The target is a DUF4287 domain-containing protein, or possibly one domain of it. Its site spans helices and the loops beside them, and the binder is a nanobody.

Target sequence: MPTRADPRRARPTDGKDATDMTAPVKGPASYFPSIEKKYGRPVAEWKDMIRASPLTKHMELVSWLKSEHGLGHGHANALVAHTLAEQ

Starting nanobody: EVQLLESGGGLVQPGGSLRLSCAASGFTFSTNAMSWVRQAPGKGPEWVSGITSYGGFTYYADSVKGRFTISRDNSKNTLYLQMNSLRAEDTAVYYCAKVSKRSGGDPFDYRGQGTLVTVSS

Predicted structure:
Amino acid sequence: MPTRADPRRARPTDGKDATDMTAPVKGPASYFPSIEKKYGRPVAEWKDMIRASPLTKHMELVSWLKSEHGLGHGHANALVAHTLAEQ
Amino acid sequence: EVQLLESGGGLVQPGGSLRLSCAASGFTFSTNAMSWVRQAPGKGPEWVSGITSYGGFTYYADSVKGRFTISRDNSKNTLYLQMNSLRAEDTAVYYCAKVSKRSGGDPFDYRGQGTLVTVSS
Repeated sequence: MPTRADPRRARPTDGKDATDMTAPVKGPASYFPSIEKKYGRPVAEWKDMIRASPLTKHMELVSWLKSEHGLGHGHANALVAHTLAEQ
Repeated sequence: EVQLLESGGGLVQPGGSLRLSCAASGFTFSTNAMSWVRQAPGKGPEWVSGITSYGGFTYYADSVKGRFTISRDNSKNTLYLQMNSLRAEDTAVYYCAKVSKRSGGDPFDYRGQGTLVTVSS
């Protein structure tokens, strides 16, 4: 369900983008700009909410974000994965 | 080093109220989620309540929802737990905890010495 703008249009190097994805660095943080834009809340606040909750397991936290805050699965998964990895 | 000092415990009758405080130092309090955990005699630890670093969201165990209120004052580096309508089953040592959320981790890694709350007629 997340909507993404295509950010690859920038630069003196322009929007020649289909082939430039051949070596992208993808991780949870790559979704953070779209998360902040879609839901209107900084990623730091999402991580703070995850830390304050009683839930500790990855899929419990993902399900909770989806049900209580309407996040798409990919966005919720990215936030949880990043928060739990930052130990 | 992280230091947490709980206070405000005591003996109270059922239906009574207490306010617990937790003085924090040795870390940046205002950027850390915090929680209250309790341990009744002969039992394992039980998460009671949690609060985000800016205080915008609060969470409660079902057993205390509607009776307890967590709050914080970041200018005083202090966490609070207002406990109302106390019951005998609330008798426990109460700890404040700096949250260190991790996969499979123990939420009690950074806690103080606790403050005893006894609810008895």

Every structure and effect here is predicted, with no binding measurements involved. Residues are numbered sequentially along each chain, without an antibody numbering scheme.

At the start, the nanobody's CDR2 loop lies against the target helix carrying Glu45, Asp48 and Met49, while CDR3 reaches target Arg51, Leu55 and Leu84. Each step mutates the best design so far, the incumbent.

Q: What does Y54H/G56R do in CDR2?

A: The pair is computed to be favorable and is kept. Binder Gly56 has no stable contact, whereas Arg56 forms a salt bridge with target Glu45, which binder Phe57 now also touches. Binder Tyr54 rests against target Glu45 and Asp48, but His54 only grazes Asp48. The charge pairing may explain the gain, though neither mutation is tested alone.

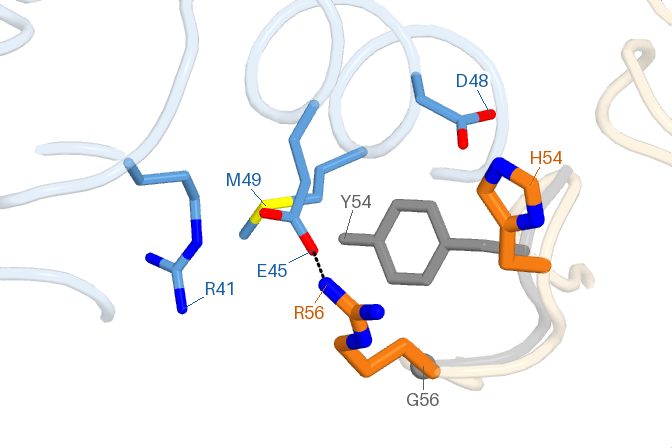
Y54H/G56R near target Arg41, Glu45, Asp48 and Met49, with old side chains gray, new ones orange and target residues blue. Only one of the repeated predictions is pictured each time, with dashes for its possible hydrogen bonds; some don't hold up in repeat predictions, and the text doesn't count them.

Q: How does K101S fare in CDR3?

A: The modelled interaction gets weaker, so Lys101 stays. The lysine lies against target Arg51, while serine instead hydrogen-bonds to target Gln87, apparently a poor exchange.

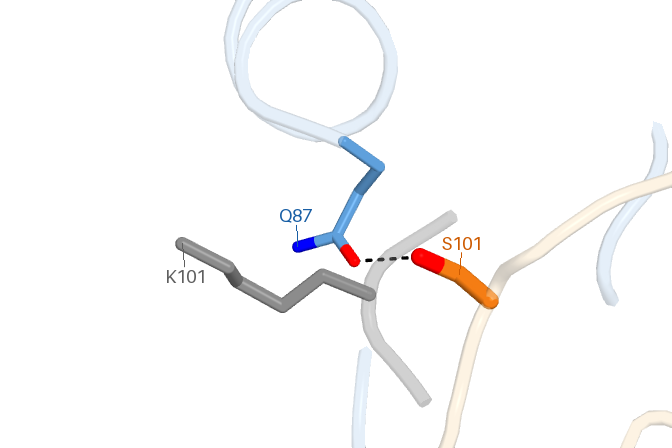
K101S with target Gln87, the old binder overlaid on the new pose.

Q: What about S103Y, further along CDR3?

A: It is far superior by the score and becomes the incumbent. Binder Ser103 has no lasting partner. Tyr103 lies against target His58, Leu84 and Ala85, hydrogen-bonds to His58, and makes a backbone-to-backbone hydrogen bond with Leu84. Binder Lys101 also gains contact with target Thr56. A broad ring with a polar tip seems well matched to this partly hydrophobic patch.

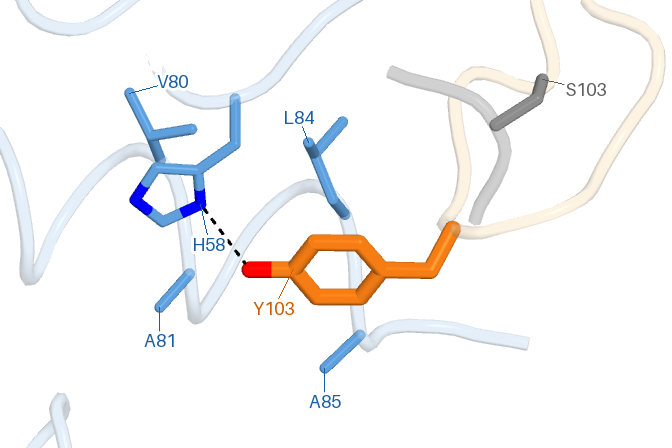
S103Y near target His58, Leu84 and Ala85, the old binder overlaid on the new pose.

Q: What happens with R56N in CDR2?

A: The modelled interaction is essentially unchanged, and the incumbent keeps Arg56. Asparagine replaces the salt bridge to target Glu45 with a hydrogen bond, suggesting that a neutral polar partner serves about as well.

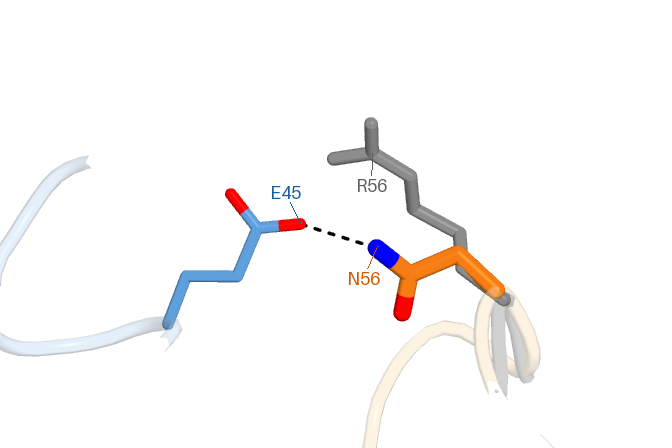
R56N beside target Glu45.

Q: How does K101R compare?

A: It is computed to be highly unfavorable. In this incumbent, Lys101 hydrogen-bonds to the backbone of target Ile50, Arg51, Ser53 and Leu55, where a helix gives way to a loop. Arginine keeps the bonds to Ser53 and Leu55 but loses the others, along with contact with target Leu84. Lysine's compact ammonium group probably fits among these backbone oxygens better than a broad, flat guanidinium.

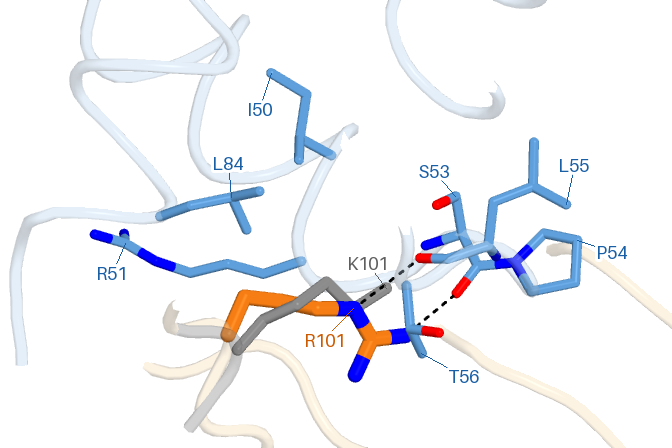
K101R with target Ile50, Arg51, Ser53 and Leu55.

Q: What does T52F do in CDR2?

A: The modelled interaction gets much weaker. Binder Thr52 sits against target Asp48 and Met49, where a phenyl ring may be too bulky. The variant cannot be placed reliably on the target, so crowding remains a guess.

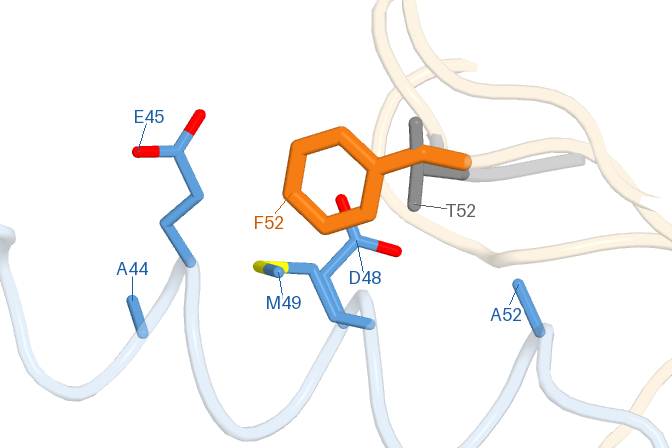
T52F superimposed on the earlier pose, near target Asp48, Met49 and Ala52.

Q: And A33T/Y103H, across CDR1 and CDR3?

A: This step is inferior by the score. Binder Thr33 keeps alanine's contacts with target Arg51 and Ala52 and adds a hydrogen bond to Asp48. Binder His103 holds on to target Leu84 but loses His58 and Ala85. Elsewhere, binder Pro107 leaves target Thr56, and target Arg41 meets binder Phe57 and nears the like-charged Arg56. The lost tyrosine contacts are a plausible cost, but the mutations' effects cannot be separated.

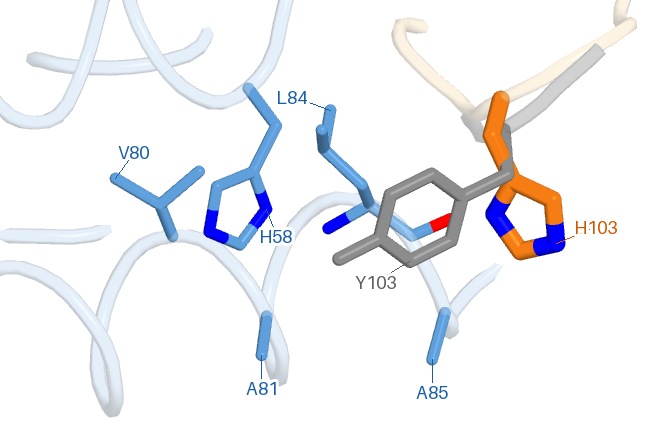
Y103H near target His58, Leu84 and Ala85.

Q: What comes of R56K/K101F?

A: Together they are computed to be very unfavorable. Binder Lys56 preserves the salt bridge to target Glu45 but sits near the target's positive Arg41. Binder Phe101 touches target Ile50, Arg51, Thr56, Thr83 and Leu84, without lysine's hydrogen bonds. Binder Tyr103 also loses target His58, and binder Tyr59 loses target Pro54. Either mutation could contribute.

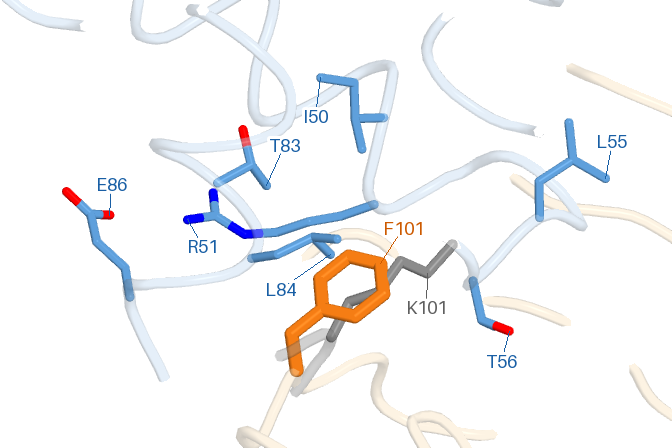
K101F among target Ile50, Arg51, Thr56, Thr83 and Leu84.

Q: Where does K101N rank?

A: Far below the incumbent by the score. Asparagine can donate hydrogen bonds, but seems too short to reach lysine's backbone partners, and merely brushes target Arg51 and Glu86. Binder Tyr103 and Tyr59 again lose target His58 and Pro54, respectively.

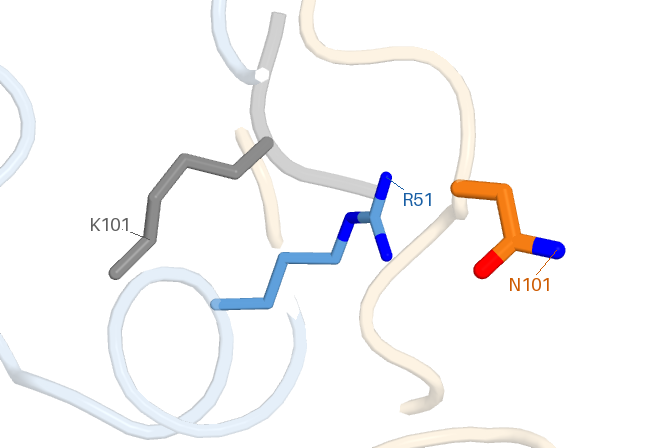
K101N with target Arg51, the old binder overlaid on the new pose.

Q: What is the effect of Y59D/R102G, in CDR2 and CDR3?

A: The modelled interaction weakens sharply. The incumbent's Tyr59 covers target Ala52, Ser53, Pro54 and Trp64, and its Arg102 touches target Gln87. Aspartate removes an aromatic surface and glycine may loosen CDR3, but with no dependable pose for the variant, the cause is unresolved.

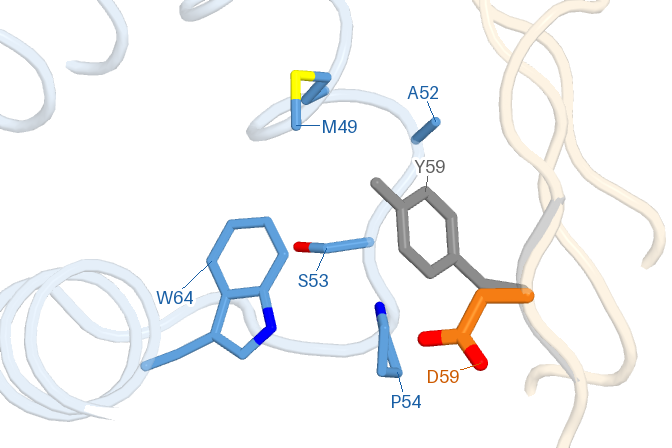
Y59D superimposed on the earlier pose, near target Ala52, Ser53, Pro54 and Trp64.

Q: What does K101F do alone?

A: It is computed to be strongly unfavorable, even with binder Arg56 intact. The ring contacts target Arg51, Thr56, Thr83 and Leu84, but this packing apparently cannot replace lysine's bonds to the backbone. Binder Tyr59 also loses target Ser53 and Pro54, and binder Tyr103 its hydrogen bond to target His58.

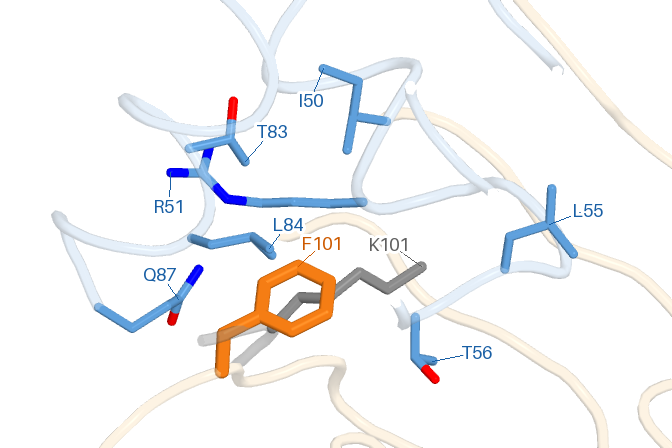
K101F beside target Arg51, Thr56, Thr83 and Leu84.

Q: How does F108Y fare, late in CDR3?

A: The modelled interaction gets stronger, making this the incumbent. Binder Phe108 has no persistent target contact, and Tyr108 only skims target Ser53, Pro54 and Thr56. Binder Lys101 gains a further hydrogen bond to target Ser53 while giving up contact with Thr56 and Leu84. The added hydroxyl may help the loop settle, though such light contacts do not fully explain the gain.

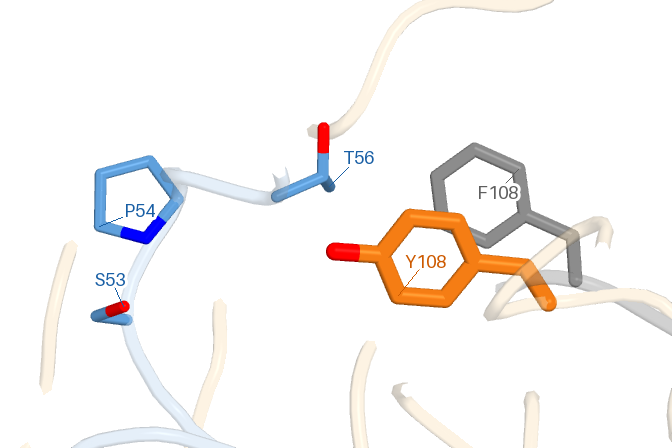
F108Y near target Ser53, Pro54 and Thr56, the old binder overlaid on the new pose.

Q: What follows from Y103E?

A: The variant is far inferior by the score. Glutamate makes only glancing contact with target His58 and Leu84, without tyrosine's hydrogen bonds, and binder Tyr59 loses target Pro54. A carboxylate is probably ill suited to the nonpolar surface the ring covers.

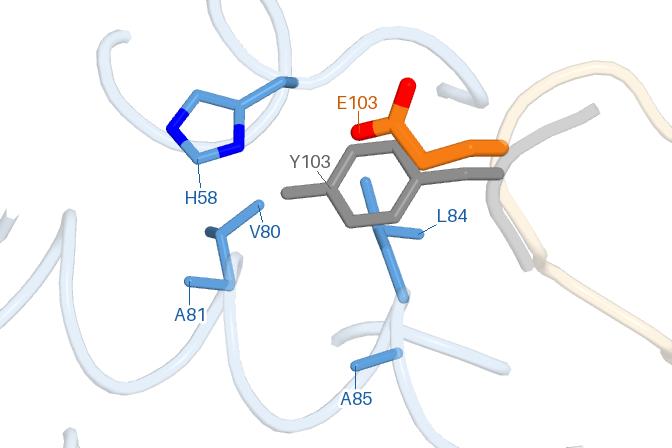
Y103E near target His58, Leu84 and Ala85.

Q: And Y103M?

A: It too is computed to be very unfavorable. Methionine still leans on target Leu84, but the hydrogen bonds and the contact with target Ala85 are gone. Hydrophobicity alone appears insufficient here.

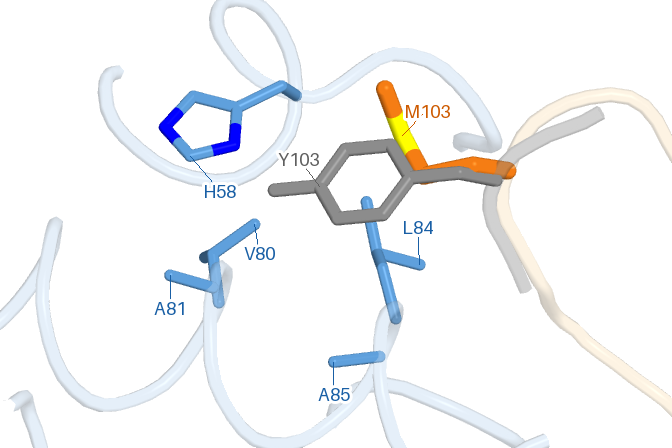
Y103M near target His58, Leu84 and Ala85.

Q: What does K101E do?

A: The modelled interaction becomes far weaker. Glutamate cannot donate lysine's hydrogen bonds and is probably repelled by the backbone oxygens; it ends up grazing target Gln87 in a shifted pose. Binder Arg102 now bonds to the backbone of target Arg51 and Ser53, hinting that this spot attracts positive charge. Binder Tyr103, however, loses its hydrogen bonds and its contact with target Ala85.

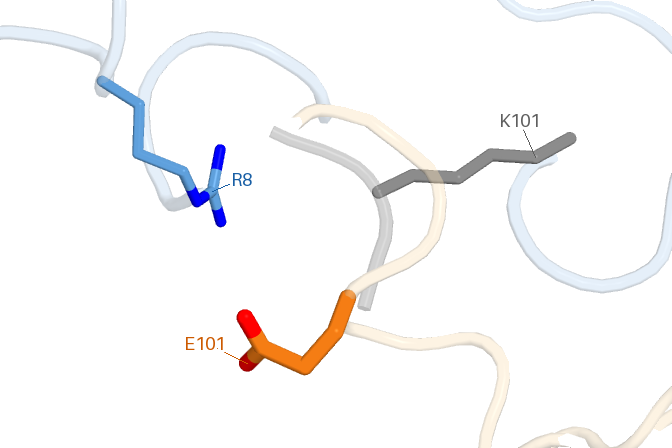
K101E with target Arg8, the old binder overlaid on the new pose.

Q: How does K101R fare with binder Tyr108 in place?

A: Once more it is far inferior by the score. Arginine bonds to the backbone of target Arg51, Ser53 and Leu55, but misses Ile50 and lysine's additional bond to Ser53. Binder Tyr59 also loses target Pro54. Shape seems to matter alongside charge.

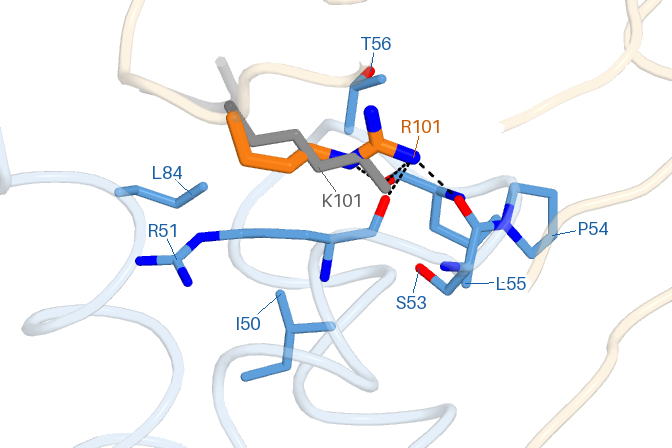
K101R with target Ile50, Arg51, Ser53 and Leu55.

Q: What about G50V/R102Y, in CDR2 and CDR3?

A: The pair is computed to be highly unfavorable. The incumbent's Gly50 just brushes target Ala52, as its Arg102 does target Leu84 and Glu86. Valine may lack room, but the variant has no trustworthy pose, and these faint contacts do not explain the result.

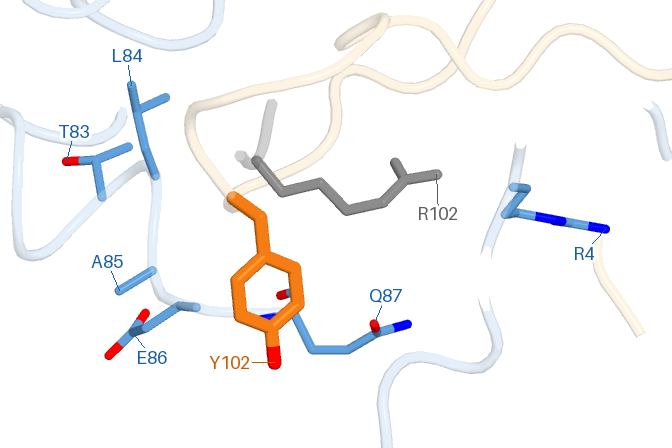
R102Y superimposed on the earlier pose, near target Leu84, Glu86 and Gln87.

The best design of the series carries Y54H/G56R/S103Y/F108Y. It is far superior to the start by the score, and its interface is predicted with confidence.

Final nanobody: EVQLLESGGGLVQPGGSLRLSCAASGFTFSTNAMSWVRQAPGKGPEWVSGITSHGRFTYYADSVKGRFTISRDNSKNTLYLQMNSLRAEDTAVYYCAKVSKRYGGDPYDYRGQGTLVTVSS

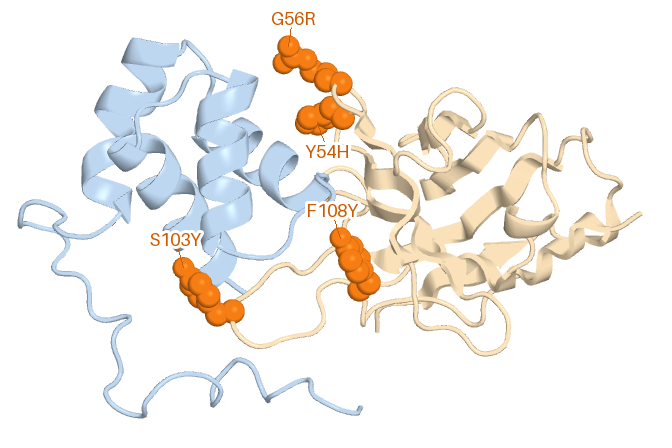
The final complex, with the target pale blue, the binder pale orange and side chains that differ from the start as orange spheres.

Against this target, the predictions favor a binder anchored through CDR3. Lys101 offers a compact positive group to the backbone of target Ile50, Arg51, Ser53 and Leu55. Tyr103 supplies a ring for target Leu84 and Ala85 and a hydrogen bond for His58. At binder position 108, tyrosine is preferred to phenylalanine.

In CDR2, arginine and asparagine at position 56 serve about equally as partners for target Glu45. The favored design also keeps a small Thr52 against the target helix, its own Ser53 bonded to target Asp48, and an aromatic Tyr59 over target Pro54 and Trp64.

The predictions argue against replacing binder Lys101, even with arginine, against glutamate or methionine at 103, and against a bulky ring at 52. They also disfavor A33T/Y103H, Y59D/R102G and G50V/R102Y, although these are judged only as pairs.